# Designing a minibinder against a Bacillaceae SRPBCC protein

A tryptophan, set in a helical stretch rich in phenylalanine, leucine and methionine, was the most distinctive residue of the binding site on this SRPBCC family protein from Bacillaceae. Neighbouring strands and loops added both polar and hydrophobic side chains.

Target sequence: MTITNYSLVISAPIEAVFEVVDSDKHIKKWMDGFIENTYDENFNRENPVGHKFKQKLKEGGKIQEYEGEIISYVPPKELGVRLKHSTFTVEAIYRFHSEGTNLTRLDYECRLEMHSIVSKMMGFLFSWFTKRILVKQMSSLKKYAEERFDGLL

The starting minibinder had 77 residues and met the target with two helices.

Starting sequence: SLKAKIMKLMKKLFKLKKEANNIEDAAEQTDDEEVKREAERRIEKIMDKMNGLMFELLELIEELEEEEEEERRRRHQ

All structures and changes in binding described here came from computation, not measurement. Each design mutated the running best, initially the starting binder, and only improvements were carried forward.

## Design 1: M10H, L13E, F14M

On binder helix 1, Met10 lay against target Met122, while Leu13 and Phe14 touched target Leu125. The mutations yielded a binder predicted to grip about as firmly as the running best. Each replacement kept the same partner, suggesting that this patch accepted varied chemistry.

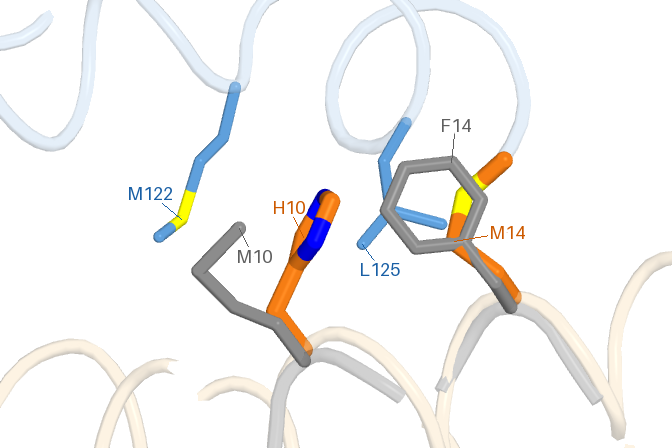
M10H and F14M beside target Met122 and Leu125, with old side chains gray, new ones orange and target residues blue. Throughout, dashed lines are the polar contacts of just the one model drawn; the discussion ignores those that don't recur across predictions.

## Design 2: F55D

Phe55, on binder helix 2, rested against target Glu59, Gln64, His85 and Phe88. The predicted outcome was a large loss of affinity. Aspartate only grazed target Glu59 and Gly60. The likely costs were the missing ring and a negative charge placed near a glutamate.

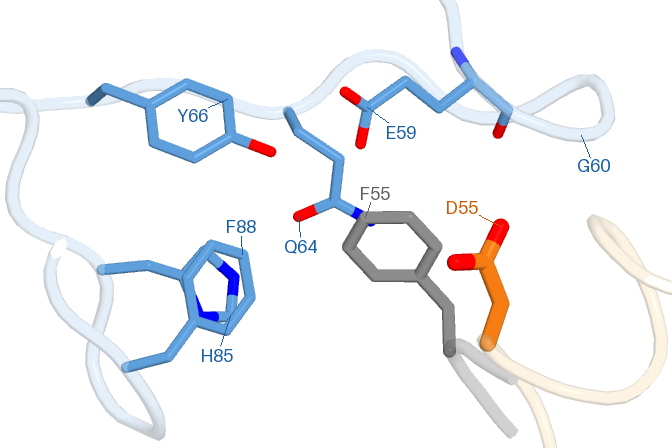
F55D with target Glu59, Gln64, His85 and Phe88.

## Design 3: E44K

Glu44, on binder helix 2, formed a salt bridge with target Lys136. The E44K variant was predicted to bind about as strongly. Lysine found no stable partner, so the bridge apparently contributed little.

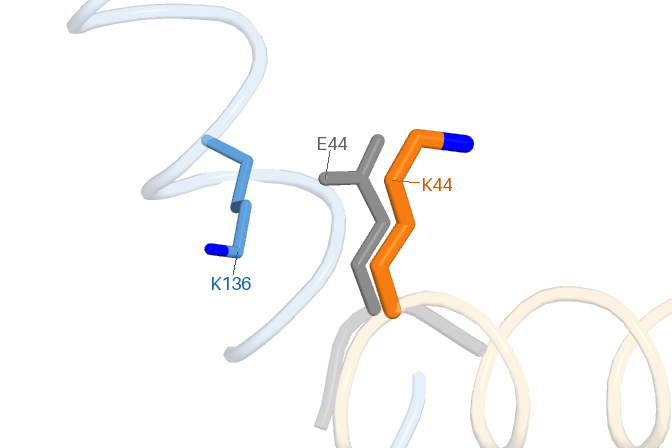
E44K with target Lys136.

## Design 4: M47S

Met47, on binder helix 2, nestled among target Trp128, Phe129, Arg132 and Ile133. Against the running best, M47S lost on predicted affinity. Serine scarcely reached Phe129 and Arg132, and binder Asn21 lost its hold on Trp128. A small polar side chain probably left this largely hydrophobic space underfilled.

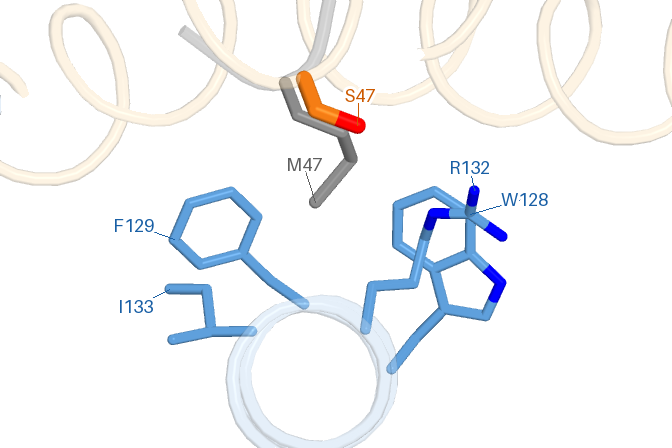
M47S among target Trp128, Phe129, Arg132 and Ile133.

## Design 5: E44D

This mutation shortened the binder's Glu44, the salt-bridge partner of target Lys136. The modelled grip stayed about as firm. Aspartate preserved the bridge, but keeping it and breaking it had now given similar results.

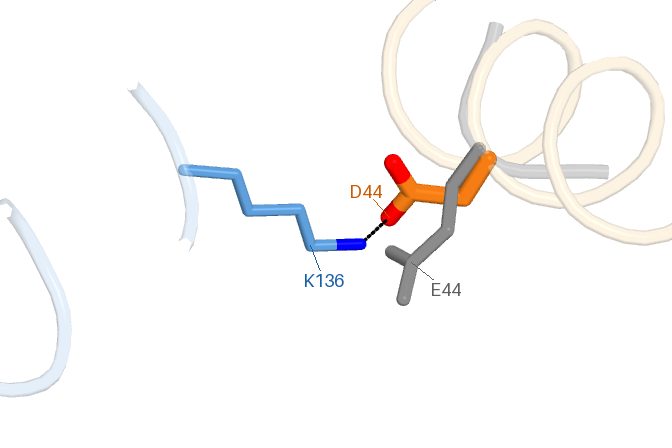
E44D with target Lys136.

## Design 6: I43W

Ile43, on binder helix 2, only brushed target Arg132. The predicted outcome was a gain of affinity, and I43W entered the running best. Tryptophan lay against Arg132, and binder Asn51 gained contact with target Glu59. The broad indole ring probably offered the arginine a surface that isoleucine was too short to provide.

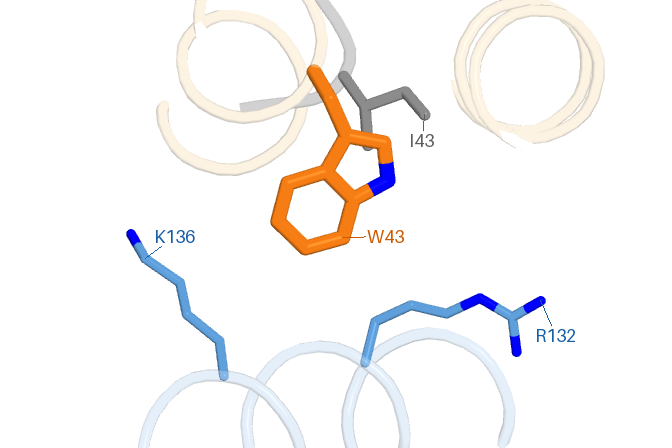
I43W beside target Arg132 and Lys136.

## Design 7: M50P, F55Y, L57V

On binder helix 2, Met50 touched target Trp128 and Phe129, Phe55 met the strand patch around target His85, and Leu57 grazed target Phe126. The variant was expected to bind far less strongly.

Tyr55 added hydrogen bonds to target Glu59 and Tyr66, and Val57 met Phe126, but Pro50 lost Trp128. Proline lacks the backbone hydrogen that a helix needs, making it a plausible cause, though it was not tested alone.

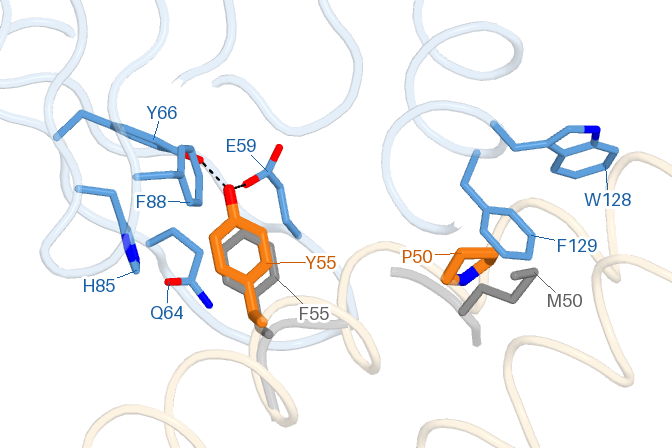
F55Y and M50P with target Glu59, Tyr66, His85, Trp128 and Phe129.

## Design 8: F14N, E24Q, M47F

Binder Phe14 touched target Leu125, Glu24 on helix 1 formed a salt bridge with target Arg132, and Met47 sat beside target Trp128. Against the running best, the variant lost heavily on computed affinity. Asn14 hardly reached Leu125, Gln24 traded the bridge for a hydrogen bond, and Phe47 lost Trp128. A rigid ring may have fitted worse than flexible methionine, although the effects could not be separated.

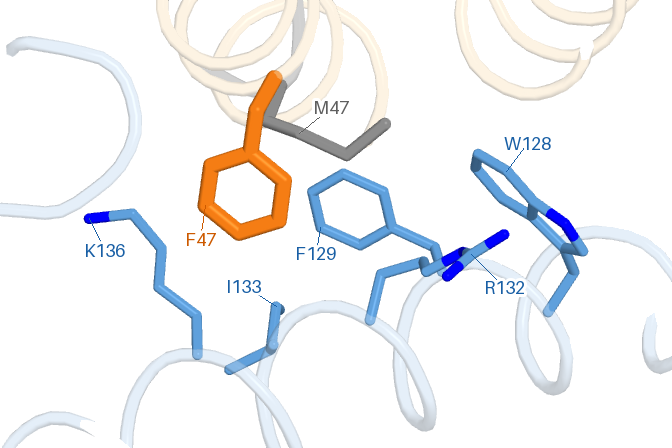
M47F among target Trp128, Phe129, Arg132 and Ile133.

## Design 9: L13F, M54F, I61L

Binder Leu13 contacted target Leu125, Met54 spanned target Leu125, Phe126 and Phe129, and Ile61 met target Val118. The mutations gave a binder modelled to hold about as firmly. Both new rings met Phe126 and Phe129, with Phe54 also reaching target Phe88 and Met114, and Leu61 added target Ser119. Losses at Leu125, and between binder Glu65 and Val118, may have offset these gains.

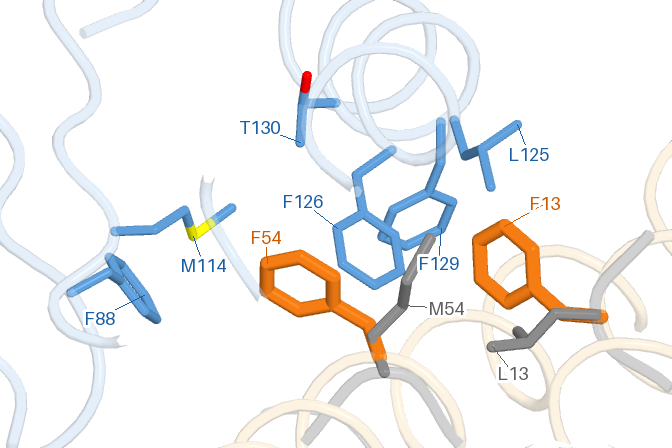
M54F and L13F with target Phe88, Met114, Leu125, Phe126 and Phe129.

## Design 10: L13K, E24Q, L58M

Binder Leu13 touched target Leu125, Glu24 paired with target Arg132, and Leu58 on helix 2 fitted among target Thr87, Phe88, Met114 and Phe126. The prediction was a large loss of affinity. Lys13 hydrogen-bonded to the Leu125 backbone, Gln24 scarcely met Arg132, and Met58 lost Met114 and Phe126. Branched leucine may have filled that pocket better, but all three mutations remained suspects.

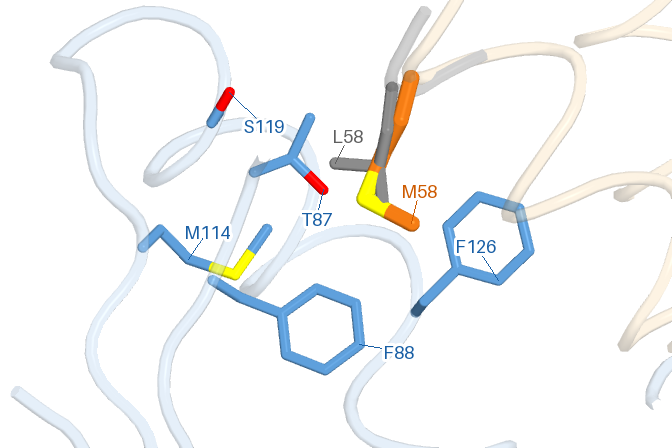
L58M among target Thr87, Phe88, Met114 and Phe126.

## Design 11: N22D

Asn22, on binder helix 1, had no lasting contact with the target. The N22D variant was predicted to bind about as strongly. Aspartate made none either, as expected of a position outside the interface.

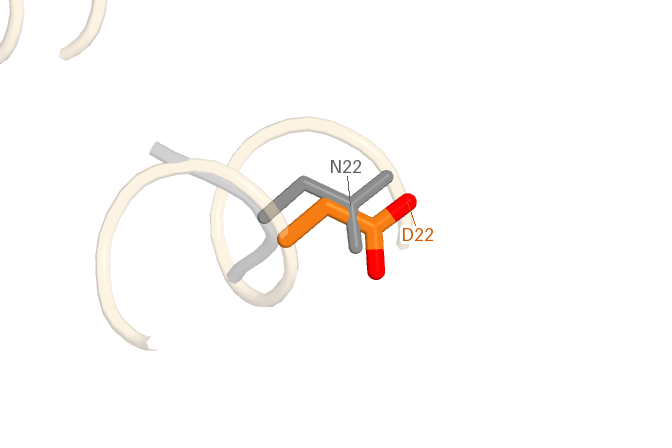
N22D, with no target residue close enough to be drawn.

## Design 12: N21Y, E24D, M54I

Binder Asn21 hydrogen-bonded to target Trp128, Glu24 paired with target Arg132, and Met54 covered target Leu125, Phe126 and Phe129. The variant fell far behind the running best on predicted affinity. Asp24 kept the bridge, but Tyr21 lost stable contact and Ile54 lost Leu125. Either loss could have mattered, as could isoleucine's branching close to the helix backbone.

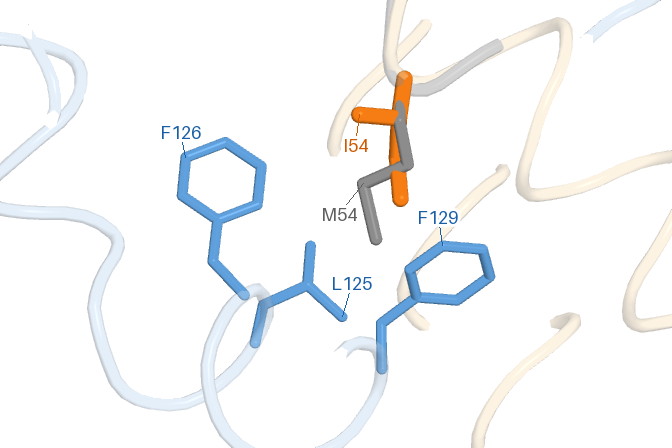
M54I with target Leu125, Phe126 and Phe129.

## Design 13: M47R, F55L, E65L

Along binder helix 2, Met47 sat by target Trp128, Phe55 met the target's strands, and Glu65 hydrogen-bonded to the target loop from Ser116 to Val118. The resulting binder was predicted to grip far less firmly. It could not be placed reliably on the target, so no new contacts could explain the result.

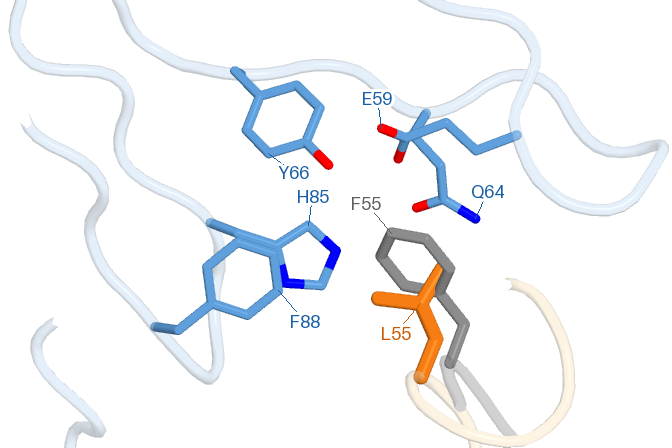
F55L with target Glu59, Gln64, His85 and Phe88.

## Design 14: F14R

Binder Phe14 leaned on target Leu125. The predicted outcome was essentially no change in affinity. Arginine made no stable contact, suggesting that the ring was dispensable.

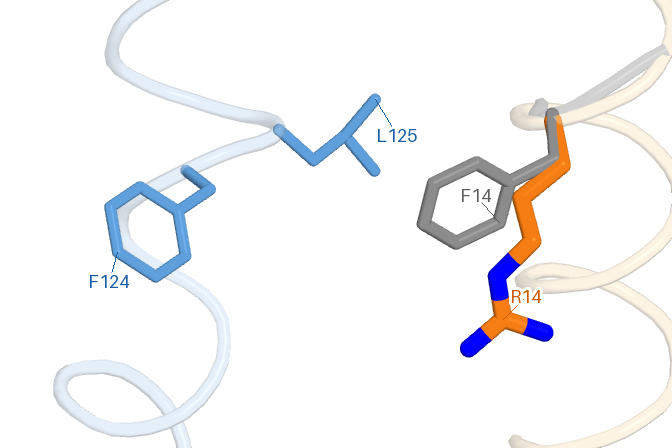
F14R near target Phe124 and Leu125.

## Design 15: F14L, N21M, D48S

Binder Phe14 touched target Leu125, Asn21 hydrogen-bonded to target Trp128, and Asp48 on helix 2 skimmed target Gly60. The variant was expected to bind about as strongly. Leu14 shifted to target Phe124, Ser48 had no steady partner, and Met21 rested on Trp128 without a hydrogen bond. Simple packing may have been enough there.

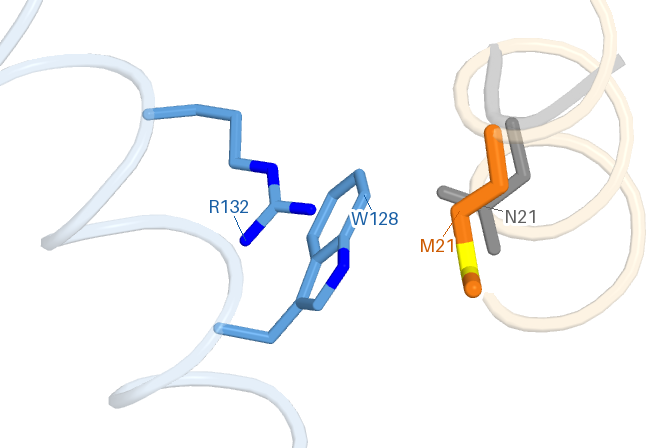
N21M beside target Trp128 and Arg132.

## Design 16: E44D, I61G, E65A

Binder Glu44 touched target Lys136, while Ile61 and Glu65 engaged the target loop around Val118. Against the running best, the variant roughly tied on computed affinity. Asp44 formed a salt bridge with Lys136, Gly61 hardly reached Val118, and Ala65 let go of the loop. Those loop contacts apparently added little.

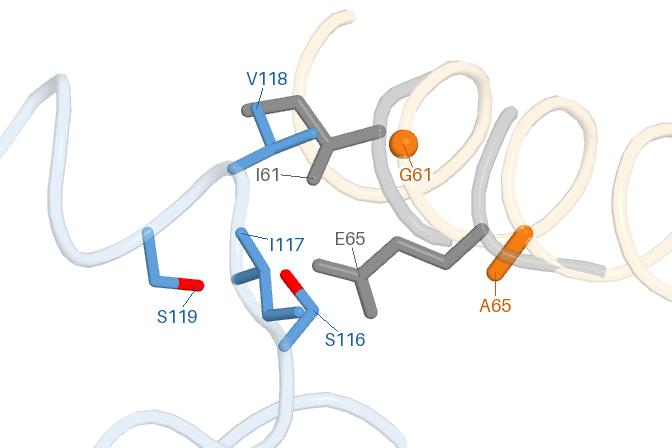
E65A and I61G beside target Ser116, Ile117, Val118 and Ser119.

## Design 17: M50K

Binder Met50 lay against target Trp128 and Phe129. M50K yielded a far weaker predicted grip. Lysine retained only Phe129, binder Asn21 lost its hydrogen bond to Trp128, and binder Asn51 left target Glu59 and Gly60. This aromatic surface probably needed a nonpolar side chain long enough to span both rings, which neither lysine nor the earlier proline supplied.

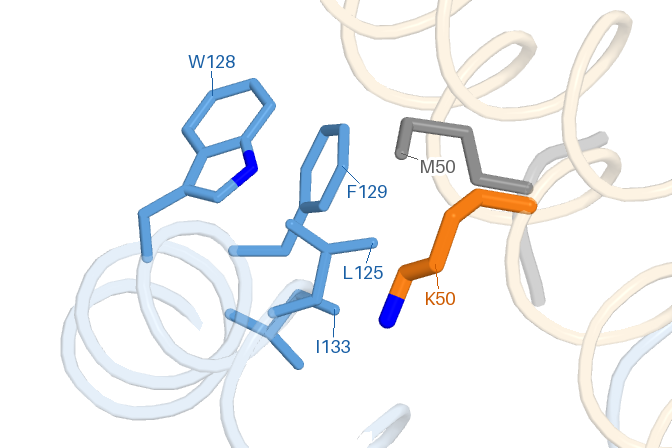
M50K among target Leu125, Trp128, Phe129 and Ile133.

## Design 18: F14W, W43Y, N51L

Binder Phe14 touched target Leu125, Trp43 covered target Arg132, and Asn51 on helix 2 met target Glu59, Gly60 and Phe129. The computed outcome was a loss of affinity. Leu51 kept the same partners, whereas Trp14 and Tyr43 only grazed theirs. Weaker packing on Arg132 was a plausible cause given Design 6, though it was not isolated here.

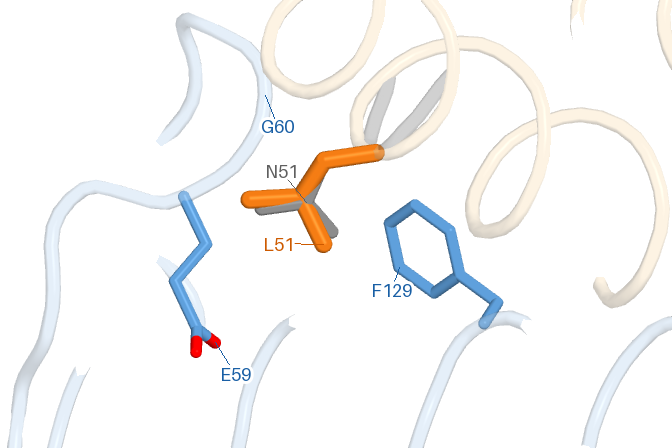
N51L with target Glu59, Gly60 and Phe129.

## Design 19: E24D, N51A, E62L

Binder Glu24 paired with target Arg132, Asn51 met target Glu59, Gly60 and Phe129, and Glu62 on helix 2 brushed target Ser86 and Thr87. The variant was predicted to bind more strongly, and all three mutations entered the running best.

Asp24 lost the bridge and Ala51 kept only glancing contacts, while Leu62 settled against target Thr87 and Ser116. Binder Met10 and Phe14 also gained target Met121. The new packing may have outweighed the lost polar contacts, but no single mutation could take the credit.

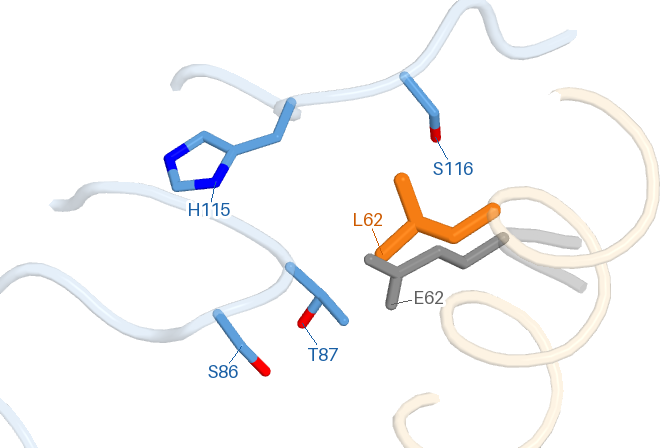
E62L beside target Ser86, Thr87, His115 and Ser116.

## The overall best

Design 19 was the overall best, carrying E24D, I43W, N51A and E62L. Its interface was modelled with confidence, and its predicted binding was far better than that of the starting binder.

Final sequence: SLKAKIMKLMKKLFKLKKEANNIDDAAEQTDDEEVKREAERRWEKIMDKMAGLMFELLELILELEEEEEEERRRRHQ

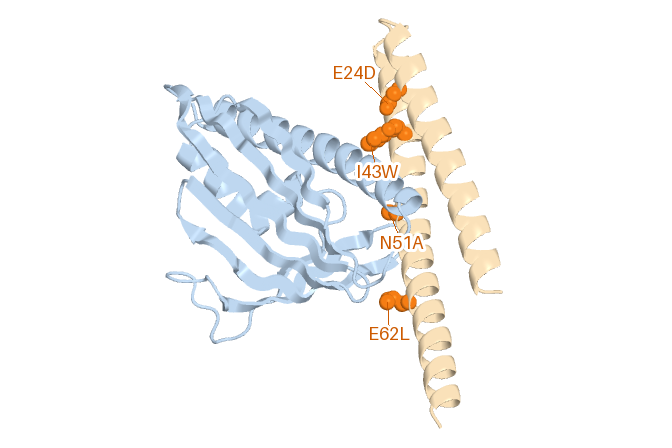
The whole final complex, with the target pale blue, the binder pale orange and side chains that differ from the start as orange spheres.

## What this target wants from a binder

The predictions favored a hydrophobic face along binder helix 2. Single mutations supported tryptophan at 43 against target Arg132, methionines at 47 and 50 against target Trp128 and Phe129, and phenylalanine at 55 against target His85 and Phe88. Combined mutations pointed less certainly to methionine or phenylalanine at 54, leucine at 58, and leucine at 62 together with Asp24 and Ala51.

Binder positions 14, 22 and 44 tolerated change, as did 10, 13, 61 and 65 in some combinations, and neither starting salt bridge appeared essential. The predictions argued against charge at 50 or 55, a small polar residue at 47 and, more tentatively, proline within helix 2.